Student: The target is a head-tail adaptor protein from Stutzerimonas: MRIGRRRHPMELQKLTRVSDGMGGWQEGWSTIATEWAAVDSVSGDEYFAAAQLQTLLSVKVTMPYRADLTTEWRLIYHGKQFNVKAILPTNDMSEMTLLCEVTAIK

The starting nanobody is: QVQLQESGGGLVQAGGSLRLSCTVSGRTEDVLVLGWFRQAAGKGREFVAAMLLIFDLTYHTDSVKGRFTISKDSAKNTMYLQMNSLKPEDTAVYYCAHSSTTRKIYRPESVDNWGQGTQVTVSS

With each chain numbered sequentially, how does it sit?

Tutor: Every structure and outcome here is computed by prediction, and no binding has been measured. CDR3 runs along the target's E101 to A104, making backbone hydrogen bonds and a salt bridge from binder R103 to target E101. CDR2 covers the target's H8, V39 to S41, Y77 and F82. This design is our first baseline, and mutations always name binder residues.

Student: L32 in CDR1 touches target K80, V102 and T103. T102 in CDR3 contacts and hydrogen-bonds to target L57 and V102. How does L32→A + T102→D alter recognition?

Tutor: Predicted recognition worsens, with no reliable pose. Alanine may leave a gap, and aspartate probably dislikes those greasy neighbours.

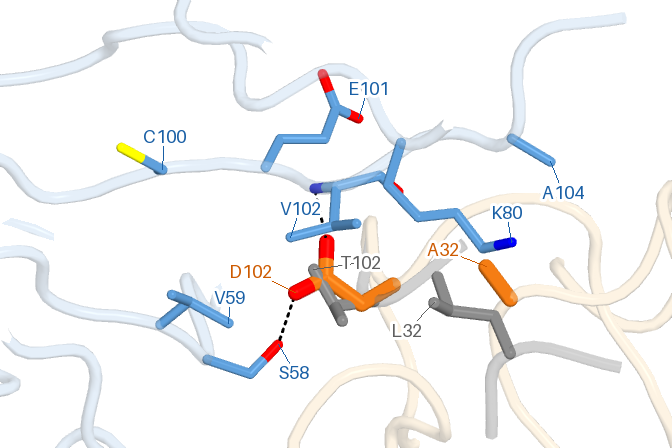
L32→A + T102→D near target K80 and V102, with old side chains gray, new ones orange and target residues blue. Each close-up shows one of several predicted models, with close polar atoms joined by dashes; the description keeps to bonds found in a majority of the models.

Student: L52 in CDR2 grazes target V59, and S100 in CDR3 bonds backbone to backbone with target A104. Judge L52→F + S100→P: does binding drop?

Tutor: Yes, it is predicted to drop. F52 reaches target V59 and V102, and P100 keeps the backbone bond, but binder T101 and T102 each lose hydrogen bonding. Either mutation might shift CDR3.

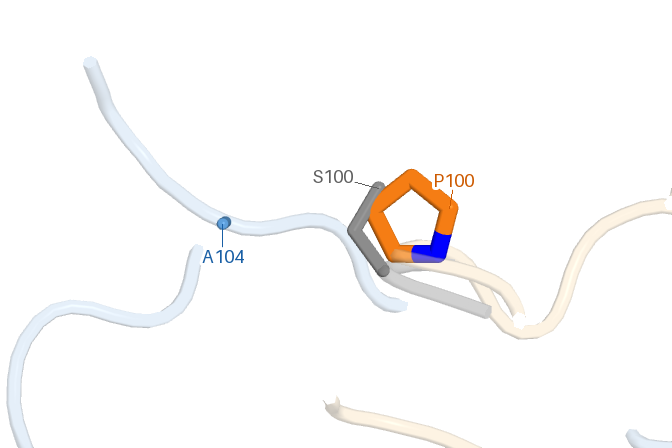
S100→P beside target A104.

Student: Like T102, I105 in CDR3 rests on target L57. Could you help me understand T102→A + I105→G?

Tutor: Modelled recognition suffers badly, and no convincing pose emerges. Both mutations plausibly strip cover from that target leucine.

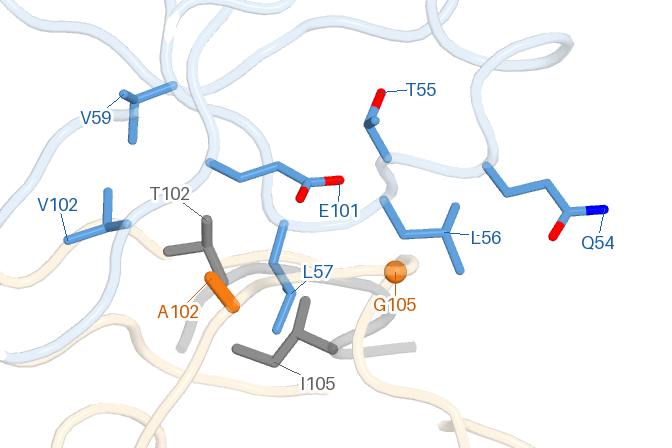
T102→A + I105→G around target L56, L57 and V102.

Student: The binder's own L57, in CDR2, lies over target V39 to S41, and K104 in CDR3 touches target L56. Would L57→I + K104→N bind more strongly or weakly?

Tutor: Neither; the prediction is comparable, so the baseline stays. Isoleucine, similarly sized and greasy, keeps those contacts. N104 only brushes target Q54 and T55, and binder T102 loses its bond to target L57, apparently at little cost.

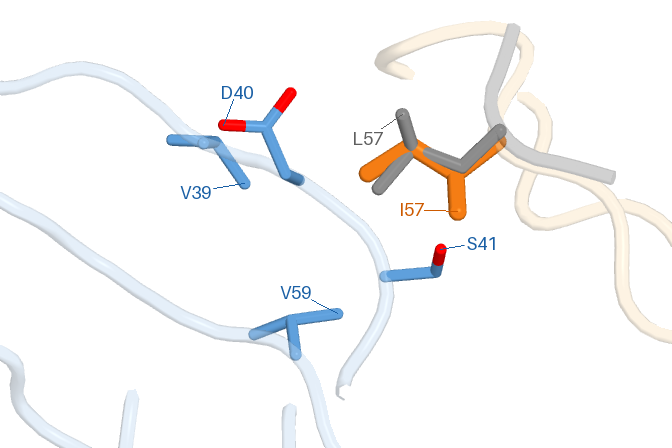
L57→I beside target V39, D40 and S41.

Student: Y59 in CDR2 sits against target S41 and L57, while T101 in CDR3 hydrogen-bonds to target V102 and T103. Tell me what Y59→K + T101→I does to affinity.

Tutor: It sharply lowers predicted affinity, leaving the pose uncertain. Losing the aromatic ring could be responsible, as could crowding at 101.

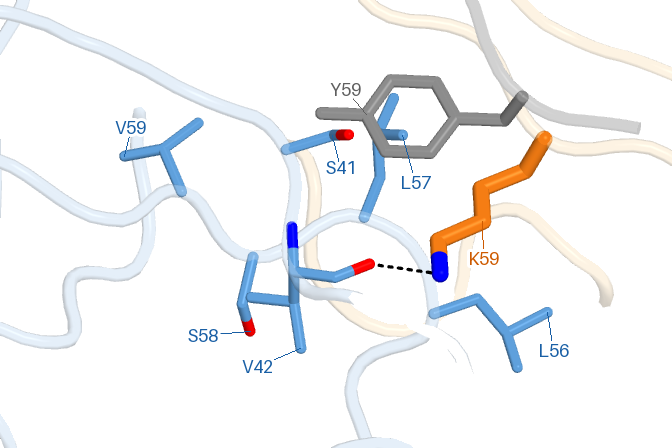
Y59→K near target S41, L57 and S58.

Student: Back to L32 and T102, which flank target V102. Does L32→V + T102→L weaken binding?

Tutor: No, it strengthens predicted binding and becomes the baseline. V32 touches target V102, T103 and A104. L102 keeps the backbone bond to target V102 and nestles among target L57, S58 and V102, while binder E29 gains a backbone bond to target K80. Leucine probably suits this hydrophobic patch, though the credit cannot be divided.

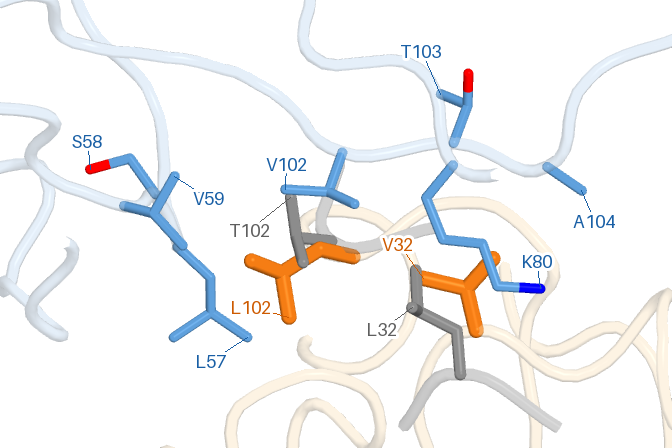
L32→V + T102→L among target L57, S58, V102 and A104.

Student: I54 in CDR2 now meets target Y77, H78 and K80. How does I54→Y alter recognition?

Tutor: Predicted recognition worsens greatly, with no dependable pose. The ring is probably too bulky there.

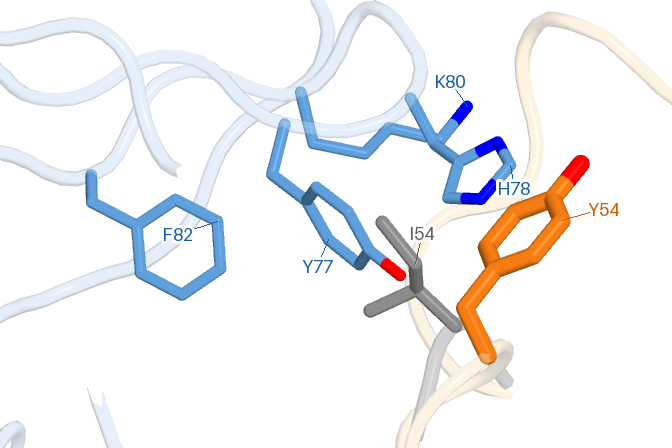
I54→Y beside target Y77, H78 and K80.

Student: E29 in CDR1 has that backbone bond to target K80. Judge E29→D + I54→Y: does binding drop?

Tutor: Yes, steeply in the prediction, again without a settled pose. The tyrosine is enough to explain it, so we learn little about aspartate.

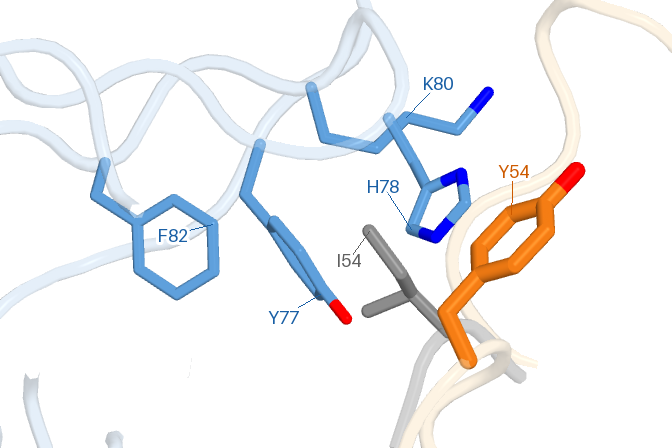
I54→Y in the double mutant, near target Y77, K80 and F82.

Student: Y59 now also hydrogen-bonds to target S58's backbone, and S100 still pairs with target A104. I wonder about the effect of Y59→L + S100→V.

Tutor: Computed recognition suffers heavily, and the placement is unreliable. Leucine lacks tyrosine's reach and hydroxyl, which may matter, but this pair alone cannot tell us.

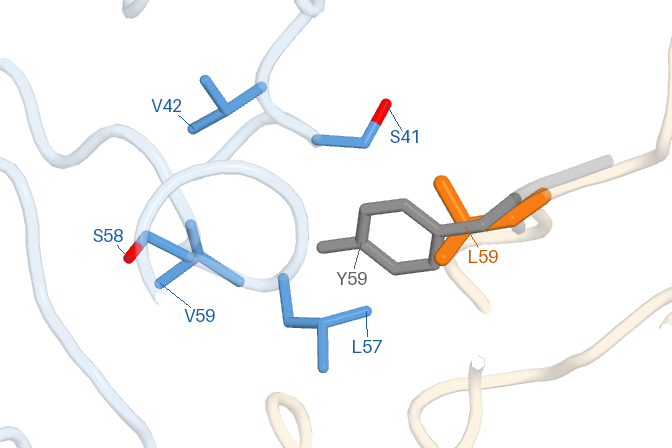
Y59→L near target S41, L57 and S58.

Student: With S100 at target A104 and L102 against target L57 and V102, would S100→D + L102→Y be stronger or weaker?

Tutor: Much weaker, as predicted, with no trustworthy pose. Tyrosine may overfill the leucine's space, and the added charge may contribute.

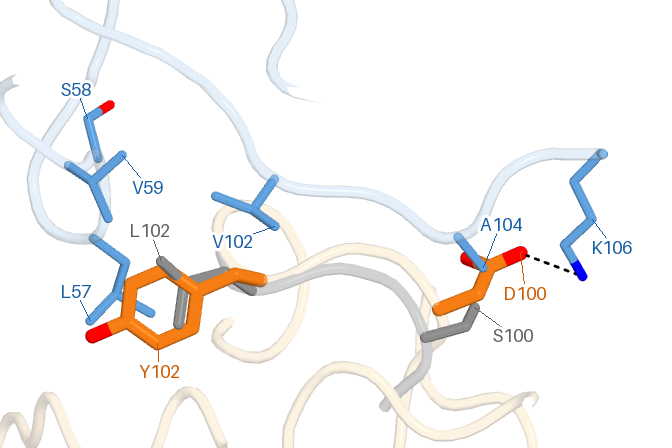
S100→D + L102→Y near target L57, V102 and A104.

Student: F55 in CDR2 sits among target H8, V39, Y77 and F82. Tell me what F55→L does to affinity.

Tutor: It raises predicted affinity, and we carry it forward. Leucine keeps the same partners, binder L57 reaches target V59, and binder T58 gains a backbone hydrogen bond to target S41. The smaller side chain probably lets CDR2 settle closer.

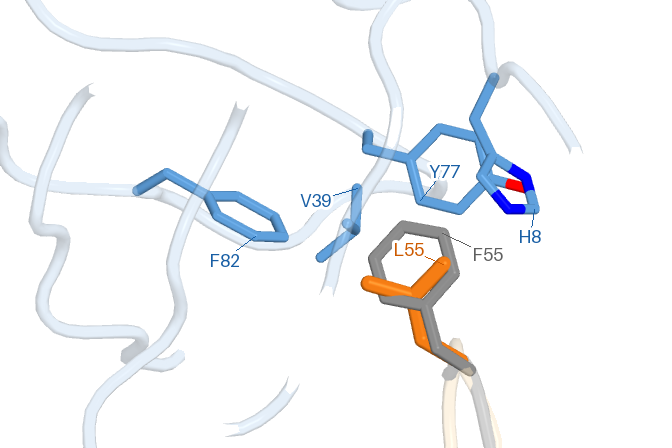
F55→L among target H8, V39, Y77 and F82.

Student: Take that L55, and binder L57 over target V39 to S41 and V59. Does L55→I + L57→P weaken binding?

Tutor: Yes, the model says it does. Proline keeps its contacts, but I55 misses target F82. Branching near the backbone may shorten its reach, or proline may strain the loop.

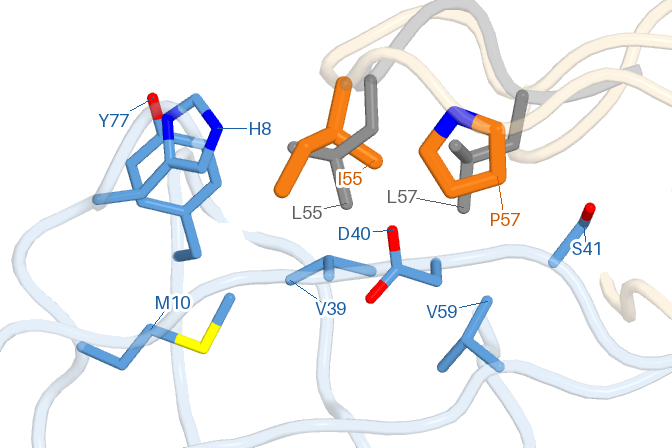
L55→I + L57→P near target H8, V39, S41 and Y77.

Student: S100 now bonds through its backbone to target T103 and A104. How does S100→V alone alter recognition?

Tutor: Predicted recognition is essentially unchanged, so serine stays. Both bonds survive, presumably because they need no particular side chain. That points to Y59→L as the trouble in the earlier pair.

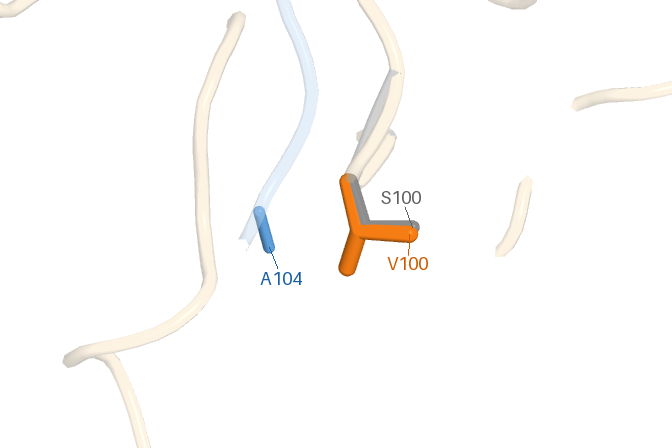
S100→V beside target A104.

Student: E29 bonds to target K80, and T101 touches target E101 and hydrogen-bonds to target T103. Judge E29→Y + T101→S: does binding drop?

Tutor: No, predicted binding climbs, giving a new baseline. Y29 keeps the backbone bond, while S101 merely skims target V102 and T103. Binder D30 now meets target A104, and framework F47 meets target L57. The binder may seat better, but the contacts don't reveal which mutation helps.

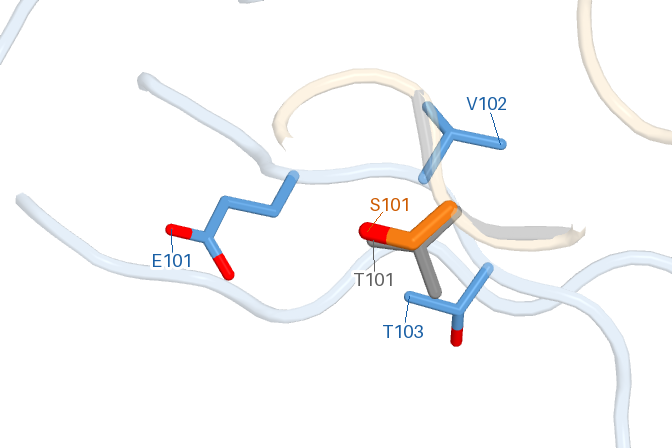
T101→S beside target E101, V102 and T103.

Student: Binder L57 and Y59 both touch target S41. Help me understand the effect of L57→R + Y59→L.

Tutor: Predicted recognition suffers severely, and no firm pose is found. The tyrosine is lost again, and arginine may sit poorly by target V39 and V59.

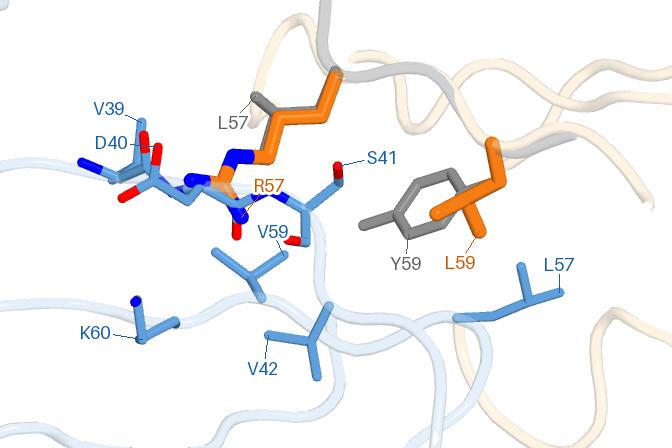
L57→R + Y59→L laid onto the baseline's pose, near target V39, S41 and V59.

Student: Y59 and L102 both contact target L57 and S58. Would Y59→I + L102→Y be stronger or weaker?

Tutor: Far weaker in the model. I59 makes no lasting contact. Y102 keeps the backbone bond but trades target L57 for target V59, and binder F47 also leaves target L57. Uncovering that leucine is a likely cost.

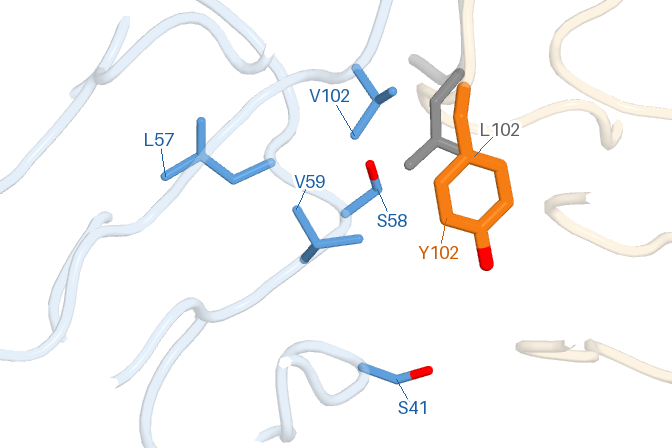
L102→Y near target L57, S58, V59 and V102.

Student: Again with binder L57 and Y59 over target S41, tell me what L57→M + Y59→N does to affinity.

Tutor: It lowers expected affinity greatly. Methionine retains leucine's contacts, but N59 only grazes target S43, and binder T58 loses its bond to target S41. The missing tyrosine seems the likelier cause.

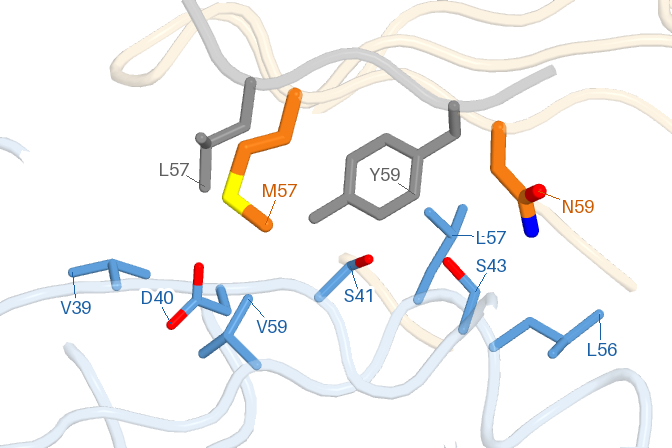
L57→M + Y59→N near target V39, S41, S43 and L57.

Student: V32 touches target K80 and V102 to A104, with L102 also against target V102. Does V32→H + L102→I weaken binding?

Tutor: Yes, markedly in the prediction, with no credible pose. Histidine may be too polar, or isoleucine the wrong shape.

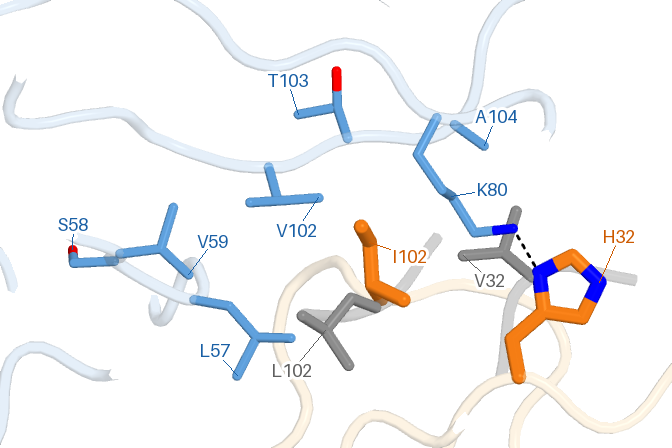
V32→H + L102→I around target L57, K80 and V102.

Student: Which design comes out best overall?

Tutor: The one carrying E29→Y + L32→V + F55→L + T101→S + T102→L. It is predicted to bind far better than the start, with a confidently modelled interface.

Its sequence is: QVQLQESGGGLVQAGGSLRLSCTVSGRTYDVVVLGWFRQAAGKGREFVAAMLLILDLTYHTDSVKGRFTISKDSAKNTMYLQMNSLKPEDTAVYYCAHSSSLRKIYRPESVDNWGQGTQVTVSS

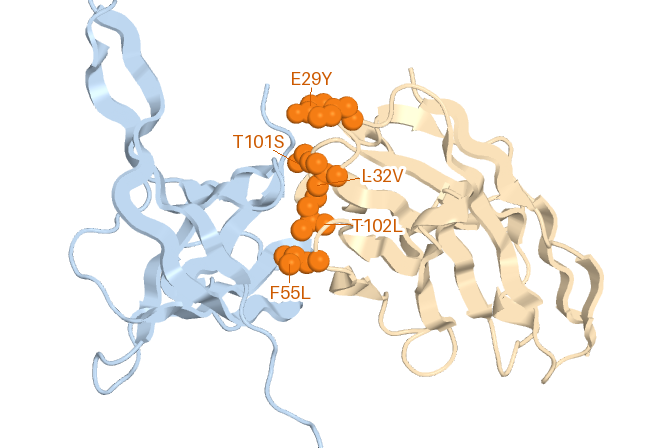
The final complex, with the target pale blue, the binder pale orange and side chains that differ from the start as orange spheres.

Student: So what does this target want from a binder?

Tutor: The predictions favor moderately sized hydrophobic side chains: valine at binder 32 and leucine at 102 around target V102, isoleucine at 54 by target K80, and leucine at 55 against target V39, Y77 and F82. Binder 57 takes leucine or, apparently, isoleucine.

They also favor keeping Y59 against target S41, L57 and S58, since every mutant replacing it fares much worse, though always alongside another mutation. Backbone bonds from binder 100 and 102 hold CDR3 to target A104 and V102, and serine or valine serves at 100. The salt bridge from binder R103 to target E101 persists, but is untested.

Avoid tyrosine at 54. On the weaker evidence of paired mutations, also avoid tyrosine, aspartate or alanine at 102, and proline in CDR2 or CDR3.